Scientist: The target is a DUF3836 domain-containing protein from Bacteroidaceae, and the binder is a nanobody. Residues are numbered sequentially along each chain.
Target sequence: MKATNLFKALAFSVLTLVSALNTEAKAQDNFITNDEVKNNLVVSRTIYKLDGNYLHNHIRYEFAYDEQNRLICKTANKWDGTSDKWEPYFQMTYRYEAGEIIMNYARWNESNHSYSKDMQQSVYALDEDNTPVVCQTVDKTVSMAEHK
Starting nanobody: QVQLQESGGGLVQPGGSLRLSCAASGLTSRIAAMGWFRQAPGKEREFVAMIYWKVGTTDYADSVKGRFTISRDNGKNTVYLQMDSLKPEDTAVYYCAALTNPLLSPHDEFEYDSWGQGTQVTVSS

The predicted pose of the binder on its target:
Amino acid sequence: MKATNLFKALAFSVLTLVSALNTEAKAQDNFITNDEVKNNLVVSRTIYKLDGNYLHNHIRYEFAYDEQNRLICKTANKWDGTSDKWEPYFQMTYRYEAGEIIMNYARWNESNHSYSKDMQQSVYALDEDNTPVVCQTVDKTVSMAEHK
Amino acid sequence: QVQLQESGGGLVQPGGSLRLSCAASGLTSRIAAMGWFRQAPGKEREFVAMIYWKVGTTDYADSVKGRFTISRDNGKNTVYLQMDSLKPEDTAVYYCAALTNPLLSPHDEFEYDSWGQGTQVTVSS
């Protein structure tokens, strides 16, 4: 990803982030992105909202990879300025099967302190060029309810 | 590089309908999903609807389920948002967006790599 490579070059510190504008396309100009990189993999991404000369926490992603350096988990947290805490937002998980990639998306549910059972599952088949395409989407809550 | 142009915004009374269009050009063979987002004055931009490009699967924000329908033209690189039973709370600038990495979430605005300029929808009596 072109923008991700640029971020790796520019965004290793808060001072670097403040001094460099994020030039990738976005509908709002008031956001600044900072990536943490380990072993050439982005392990954390923080998005700040710029308000005058001040950066405010907004969204933070944490990334986990398998032994083959493939993305297996993306966890998103959103900043709550009232409590000064990062709160869970959503989680995506990825499984790699022969010829398929299975993605699950789940939103955080505050009332039971867990990621929602209303997860959306997407199954990506690989085309002839090993490019993922979305083959189907399943509402995991409905499927789980039918099994019980 | 995907370029997006929205159209179809305007002024409408509560209970009315509008249909937004978003025409995509450039490297459109790379599109994995398209989305609609909206931003009301003084609010953060929020997810409205998404469609997976090849399979046509859709999802909606809870606030618009049953009232809004996202669709695509089979012969064109155009996505639509049919908005019915409009309420004053739907007043916002509506943005079309394209996502070209199929492993990213089409519900997450910060994963979209191409954005339109926006079209104003105003619901007022």
């Amino acid at each position: 990803m072109k923008a991700t490579n640029l971020f790796k070059a520019l965004a290793f510190s808060v001072l670097t982030l403040v001094s460099a504008l994020n030039t990738e396309a976005k509908a709002q100009d008031n956001f600044i992105t900072n990536d943490e990189v380990k072993n050439n993999l982005v392990v954390s991404r923080t998005i700040y909202k710029l308000d005058g000369n001040y950066l405010h926490n907004h969204i933070r992603y944490e990334f986990a990879y398998d032994e083959q350096n493939r993305l297996i988990c993306k966890t998103a947290n959103k900043w709550d300025g009232t409590s000064d805490k990062w709160e869970p937002y959503f989680q995506m998980t990825y499984r790699y099967e022969a010829g398929e990639i299975i993605m699950n998306y789940a939103r955080w549910n505050e009332s039971n302190h867990s990621y929602s059972k209303d997860m959306q599952q997407s199954v990506y088949a690989l085309d002839e060029d090993n490019t993922p395409v979305v083959c189907q989407t399943v509402d995991k809550t409905v499927s789980m309810a039918e099994h019980k | 590089q995907v370029q997006l142009q929205e159209s179809g915004g305007g002024l409408v009374q509560p209970g009315g309908s509008l249909r937004l269009s978003c025409a995509a050009s450039g490297l459109t063979s790379r599109i994995a999903a398209m989305g609609w987002f909206r931003q009301a004055p003084g609010k953060e931009r929020e997810f409205v609807a998404m469609i997976y490009w090849k399979v046509g699967t859709t999802d909606y924000a809870d606030s618009v389920k049953g009232r809004f329908t996202i669709s695509r033209d089979n012969g064109k690189n155009t996505v639509y948002l049919q908005m019915d039973s409009l309420k004053p709370e739907d007043t916002a600038v509506y943005y079309c967006a394209a996502l070209t990495n199929p492993l990213l979430s089409p519900h997450d605005e910060f994963e979209y790599d191409s954005w339109g300029q926006g079209t104003q929808v105003t619901v007022s009596s």
Colleague: Everything we say about binding here, structures and outcomes alike, is computed rather than measured.

Scientist: The first round changes F110H, in CDR3. Does it compromise recognition of the target?
Colleague: No, predicted recognition is unaffected, so the starting design remains the incumbent. F110 sits against the target's F31, I47, H58 and I59. H110 keeps the first three neighbors, loses I59 and adds a hydrogen bond to H58. Elsewhere, the binder's R45 gains a salt bridge with the target's D29. My inference is that the new polar contacts roughly offset the lost greasy one.

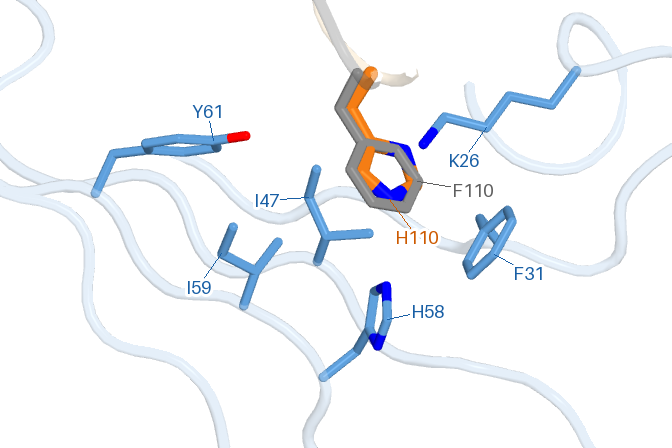
Close-up of F110H, with the old side chain in gray, the new one in orange and target residues including F31, I47, H58 and I59 in blue. The close-ups each come from a single predicted structure, whose polar contacts are dashed; the text goes by what most predictions agree on, which may be fewer bonds.

Scientist: Next is a pair, T57L+F110L, joining a CDR2 mutation to one in CDR3. Does the variant gain or lose affinity compared with the incumbent?
Colleague: It is predicted to lose affinity, and the incumbent stays. Before the change, T57 touches the target's T137, while F110 fills the patch around F31, I47, H58 and I59. The model of the double mutant is too uncertain to read new contacts from, so they can't explain the loss. Nor can this round say which mutation is responsible.

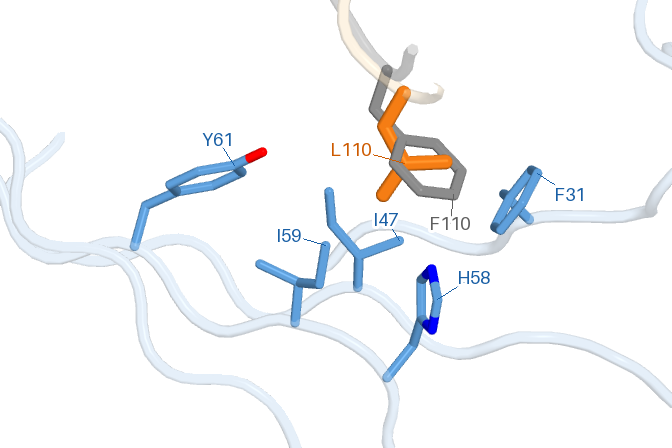
Close-up of F110L, with the target's F31, I47, H58, I59 and Y61.

Scientist: Y52E puts a negative charge into CDR2. What's the binding verdict?
Colleague: Indifferent: no real change is predicted, and the incumbent stands. Y52 rests against the target's V134, and E52 still does, although the binder shifts its pose. Y52 makes no other contact in this design, so I infer that little depends on its ring here.

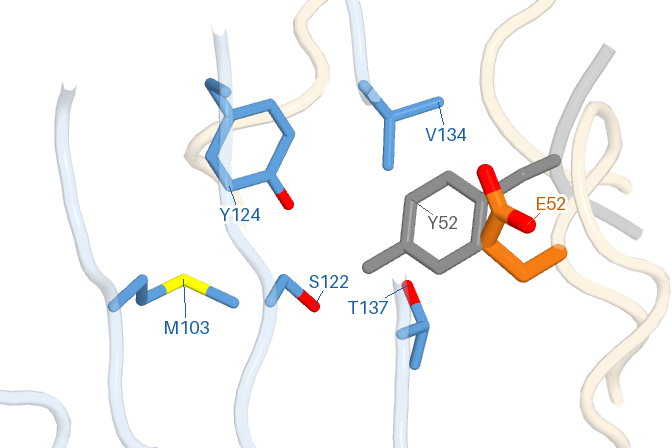
Close-up of Y52E, with the target's M103, S122, Y124, V134 and T137.

Scientist: P102F swaps a compact CDR3 residue for a large aromatic one. In terms of binding, is it an improvement or a regression?
Colleague: Neither; it is predicted to perform on par, so P102 stays. The backbone at 102 hydrogen-bonds to the target's Y124 with either residue. P102 also touches Y124 and P132, and F102 adds I101. The pose moves, though: the binder's L103 loses its contact with Y124, while E44 gains one with the target's K49. The extra contact from the larger side chain is probably balanced by that loss next door.

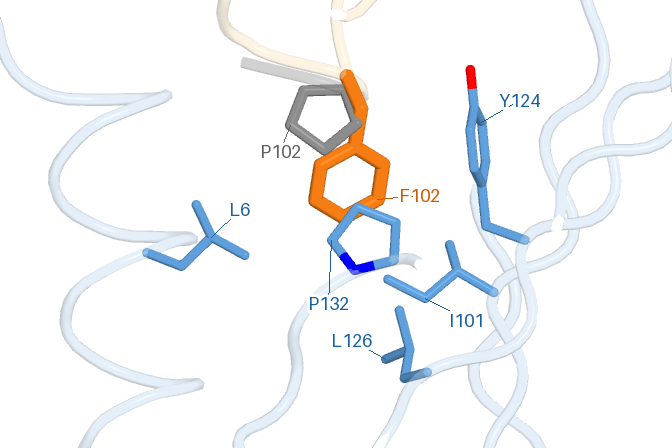
Close-up of P102F, with the target's L6, I101, Y124, L126 and P132.

Scientist: F110L+E111D changes two CDR3 neighbors at once. Would this variant outcompete the incumbent for the target?
Colleague: Plausibly not; the predictions have them evenly matched, and the incumbent is kept. L110 makes only light contact with the target's A25, F31, I47, I59 and Y61, less than F110 did. D111 keeps the salt bridge that E111 makes with K74, as expected when one acid replaces another. The backbone of the binder's T58 also picks up a hydrogen bond to Q120. The two mutations can't be separated here, but F110L was also in the losing T57L pair, so it evidently doesn't force a loss in every combination.

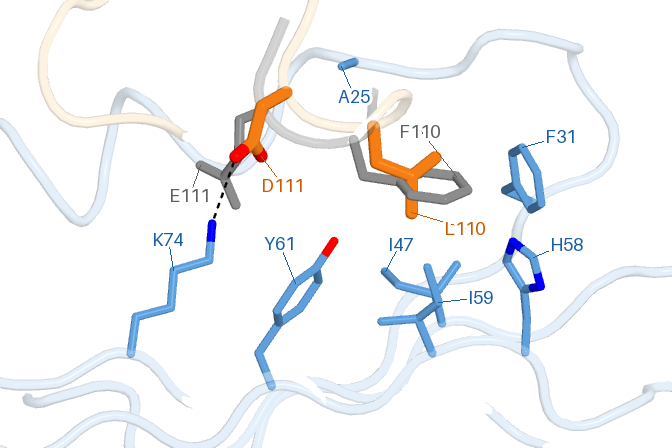
Close-up of F110L+E111D, with the target's A25, F31, I47, H58, I59, Y61 and K74.

Scientist: Back to CDR2 with Y52M. Does that compromise recognition?
Colleague: No, recognition is again predicted to be unaffected, and Y52 is retained. Both tyrosine and methionine lie against the target's V134. Methionine is nonpolar, so it is a reasonable neighbor for valine, and the modelled contact is simply preserved.

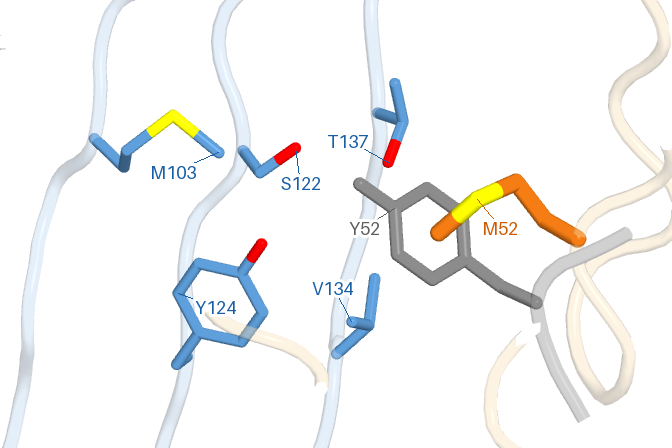
Close-up of Y52M, with the target's M103, S122, Y124, V134 and T137.

Scientist: H107F, in CDR3, replaces a polar ring with a nonpolar one. Does it gain or lose affinity?
Colleague: It gains affinity, according to the predictions, and becomes the new incumbent. H107 touches the target's Y105; F107 touches Y105 and Q120. The pose shifts, and the binder's T57 gains a hydrogen bond to T137. I infer that a large nonpolar side chain suits the face of Y105 better than histidine does, though the T57 bond may contribute too.

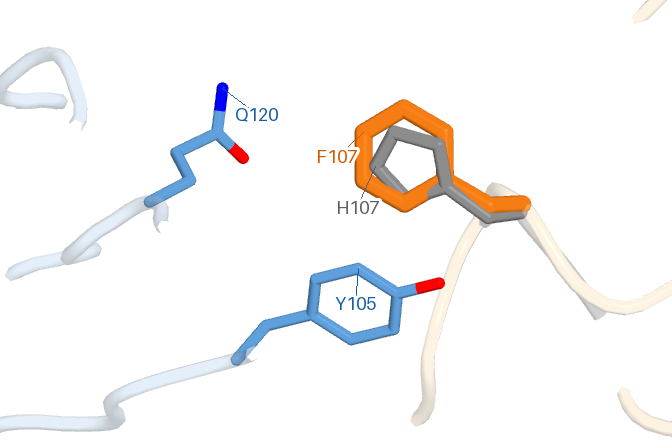
Close-up of H107F, with the target's Y105 and Q120.

Scientist: With F107 in place, the next round is V55T+T57S, both in CDR2. What's the verdict?
Colleague: Unfavorable: weaker binding is predicted, so neither mutation is carried forward. V55 and T55 both touch the target's C135. The visible difference is at 57, where T57 hydrogen-bonds to T137 and rests against it, while S57 hardly reaches it. Losing that bond is a likely reason, but the round doesn't show which mutation causes the loss.

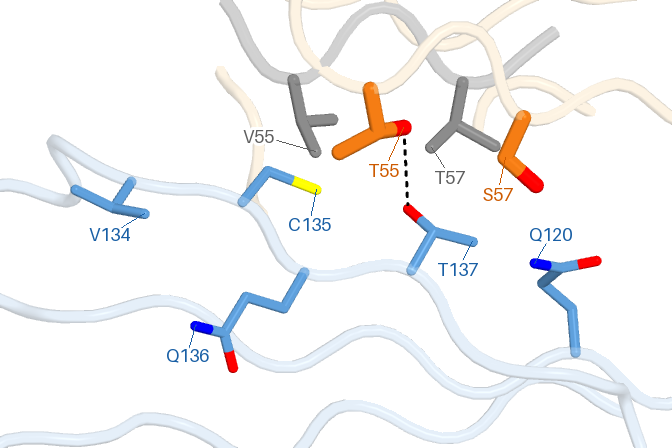
Close-up of V55T+T57S, with the target's Q120, V134, C135, Q136 and T137.

Scientist: S105E puts an acid in the middle of CDR3. Improvement or regression?
Colleague: A regression, and a large one by prediction; S105 stays. The small serine sits against the target's M92. E105 still touches M92, but the pose shifts and T57 loses its hydrogen bond to T137. A charged side chain gains little from a nonpolar methionine, which probably makes glutamate a poor fit here.

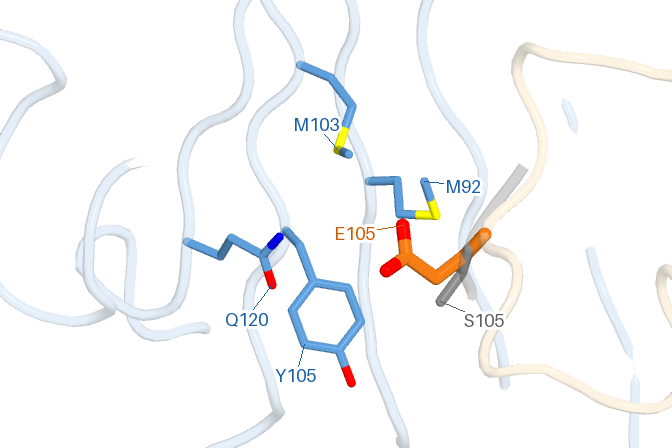
Close-up of S105E, with the target's M92, M103, Y105 and Q120.

Scientist: V55F enlarges a nonpolar CDR2 residue. Would it outcompete the incumbent?
Colleague: No, plausibly it would lose, since the prediction is for weaker binding. V55 remains. V55 touches the target's C135, and F55 touches both V134 and C135, so the local contact actually grows. The pose shifts as well. The listed contacts don't explain the loss; the added bulk may be hard to accommodate, but that is only a guess.

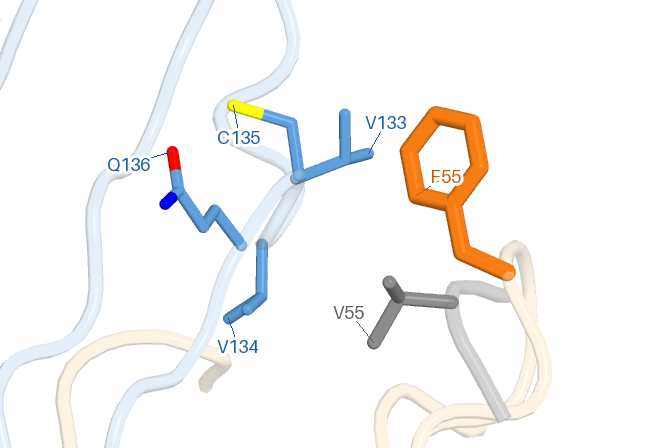
Close-up of V55F, with the target's V133, V134, C135 and Q136.

Scientist: T57S returns, this time with a CDR3 partner: T57S+L104G. Does the pair compromise recognition?
Colleague: No, recognition is predicted to improve, and both mutations are carried into the new incumbent. S57 now keeps the hydrogen bond to the target's T137 and the contact with it, as serine's hydroxyl allows. L104 only grazes K74 and M92, and G104 only grazes Y124, so little direct contact is given up. Meanwhile, the binder's D108 gains a salt bridge with K74. That pairing of opposite charges may help, but the credit can't be divided between the two mutations.

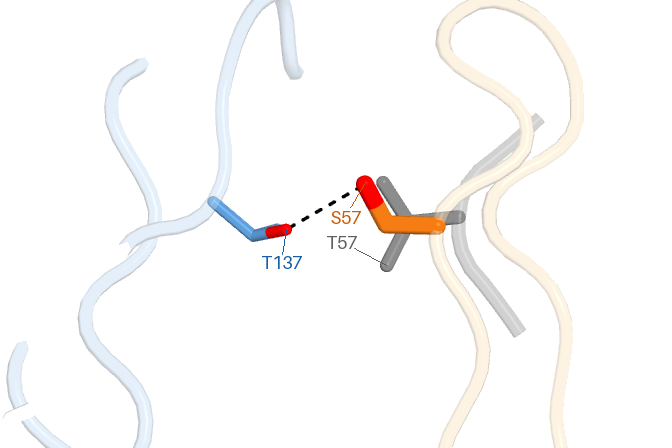
Close-up of T57S, with the target's T137.

Scientist: S105E is tried again, now on this new incumbent. Does it gain or lose affinity?
Colleague: It loses affinity, again by a large predicted margin, and S105 stays. This time E105 looks busy: it keeps M92, forms a salt bridge with the target's K74 and hydrogen-bonds to Y94. Yet the pose shifts, the binder's K54 loses V133, and the backbone of P102 loses its bond to Y124. One awkward feature also goes, the closeness of the binder's D62 to the target's D118, both negative. K74 already has D108 and E111 as partners, so I infer that a third acid adds little to pay for those losses.

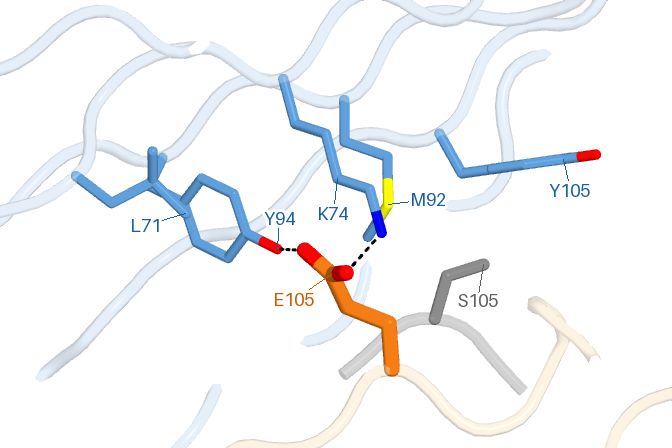
Close-up of S105E in the newer design, with the target's L71, K74, M92, Y94 and Y105.

Scientist: F107I keeps position 107 nonpolar but removes the ring. What's the verdict?
Colleague: Unfavorable: weaker binding is predicted, and F107 stays. F107 touches the target's Y105. In a shifted pose, I107 touches the target's Y89, F90, Y105 and R107, and its backbone bonds to Y89. The binder's D59 and Y60 also make new polar contacts with the target's R107, and D59 bonds to Y105. Against that, Y52 loses T137, K54 loses V133, and D108 loses its salt bridge with K74. Isoleucine is shorter than phenylalanine and may not hold the original arrangement.

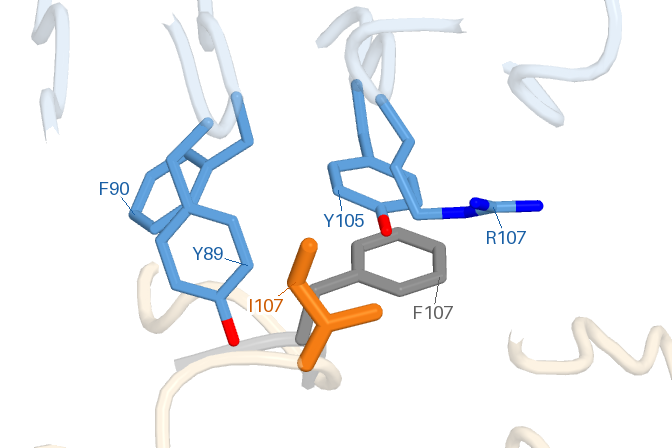
Close-up of F107I, with the old binder laid onto the new pose and the target's Y89, F90, Y105 and R107.

Scientist: Y52N shortens the CDR2 tyrosine to a small polar residue. Improvement or regression?
Colleague: A regression, predicted to be large, so Y52 is kept. In this incumbent, Y52 does more than it did at the start: it hydrogen-bonds to the target's S122 and rests against V134 and T137. N52 has no steady contact with the target. The pose shifts, K54 loses V133, V55 loses V134, and D108 loses its salt bridge with K74; S105 gaining F90 is small compensation. Asparagine is probably too short to replace tyrosine's contacts. The earlier E52 and M52, both longer, kept their hold on V134.

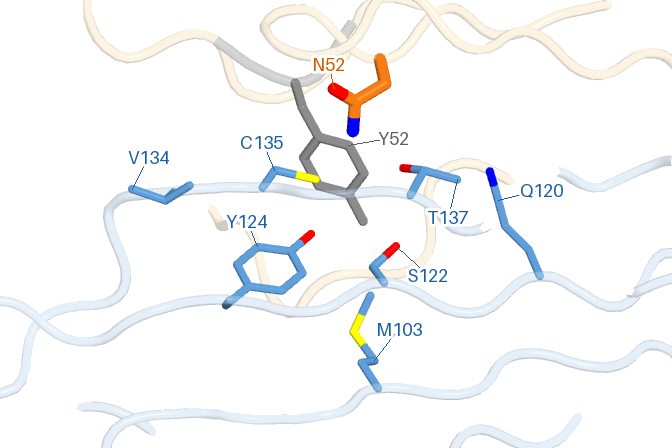
Close-up of Y52N, with the target's M103, Q120, S122, Y124, V134, C135 and T137.

Scientist: F107M gives position 107 a long, flexible nonpolar chain. Would it outcompete the incumbent?
Colleague: Plausibly not; they look evenly matched in the predictions, and F107 stays. Both side chains rest against the target's Y105. So an aromatic ring doesn't seem essential at 107. Taken with the isoleucine result, this suggests that a long nonpolar side chain is what matters.

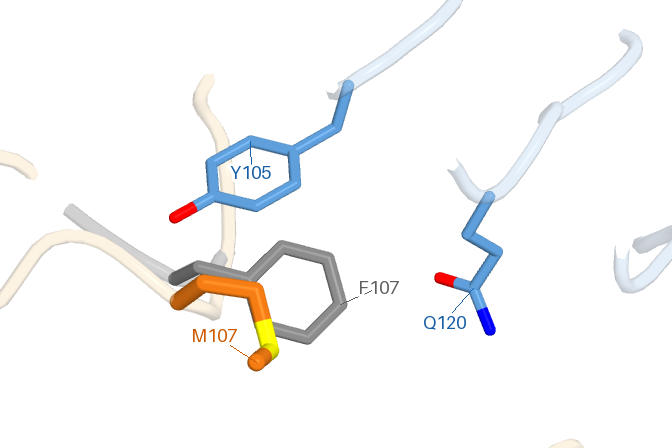
Close-up of F107M, with the target's Y105 and Q120.

Scientist: E111D now comes by itself, shortening the acid by one carbon. Does it compromise recognition?
Colleague: No, recognition is predicted to improve, and D111 is carried forward. E111 and D111 both form a salt bridge with the target's K74, so the contacts don't explain the gain. The shorter chain may hold its charge in a more settled position, but that is an inference.

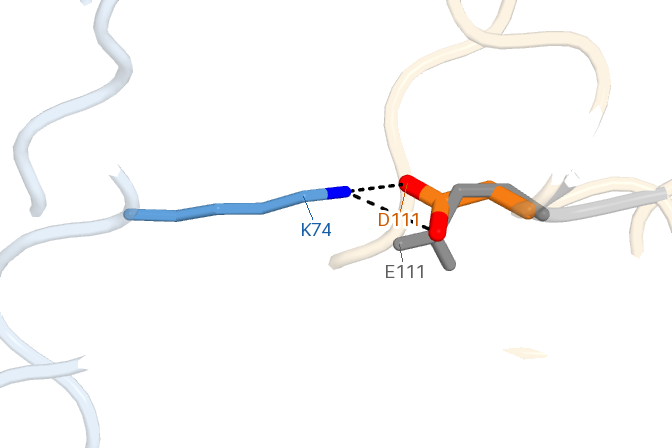
Close-up of E111D, with the target's K74.

Scientist: That was the last round. Which design is best overall?
Colleague: The incumbent after E111D, which carries H107F, T57S, L104G and E111D. It is predicted to bind far better than the starting design, and its modelled interface is confident.
Final nanobody: QVQLQESGGGLVQPGGSLRLSCAASGLTSRIAAMGWFRQAPGKEREFVAMIYWKVGSTDYADSVKGRFTISRDNGKNTVYLQMDSLKPEDTAVYYCAALTNPLGSPFDEFDYDSWGQGTQVTVSS

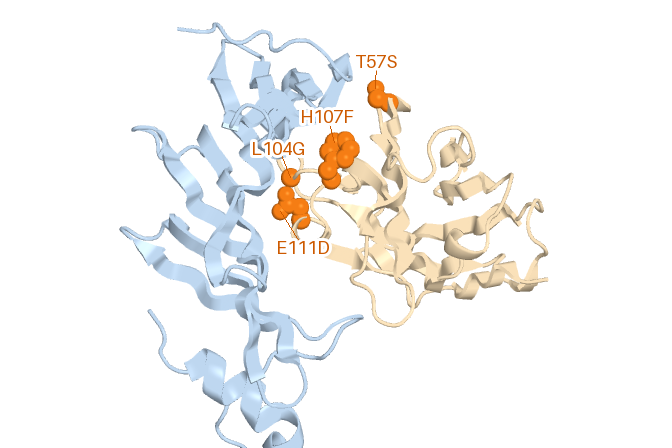
The whole final complex, with the target in pale blue, the binder in pale orange and the side chains that differ from the start as orange spheres.

Scientist: So what does this target want from a binder?
Colleague: The predictions favor CDR3 as the main anchor, with CDR2 gripping the strand residues from V133 to T137. At 107, they favor a long nonpolar side chain against Y105: phenylalanine or methionine over isoleucine, with phenylalanine also ahead of the original histidine. At 111, they favor an acid facing K74, with aspartate ahead of glutamate when tested alone. D108 also pairs with K74 and bonds to Y61, but no round tests a replacement.

Position 105 should stay small. Glutamate there is predicted to be far worse in two different designs, even when it finds a salt bridge. F110 suits the largely nonpolar pocket of F31, I47, H58 and I59; histidine matches it, while leucine was only tried in pairs, with mixed results.

In CDR2, Y52 is worth keeping for S122, V134 and T137. Glutamate and methionine were tolerated in the starting design, but asparagine was costly in a later one. V55 is best left alone, since phenylalanine is predicted to be worse, and threonine lost in a pair. At 57, a small hydroxyl residue that bonds to T137 looks useful, though serine won in one pair and lost in another, and leucine lost in a pair.

P102 and L103 contribute backbone hydrogen bonds to Y124 and Y94, and phenylalanine at 102 changes little. Glycine at 104 comes with a gain, but only alongside T57S. What to avoid, then, is an acid at 105, a short polar residue at 52 and extra bulk at 55. The binder's D62 still lies near the target's D118, a like-charge contact that no round tries to relieve.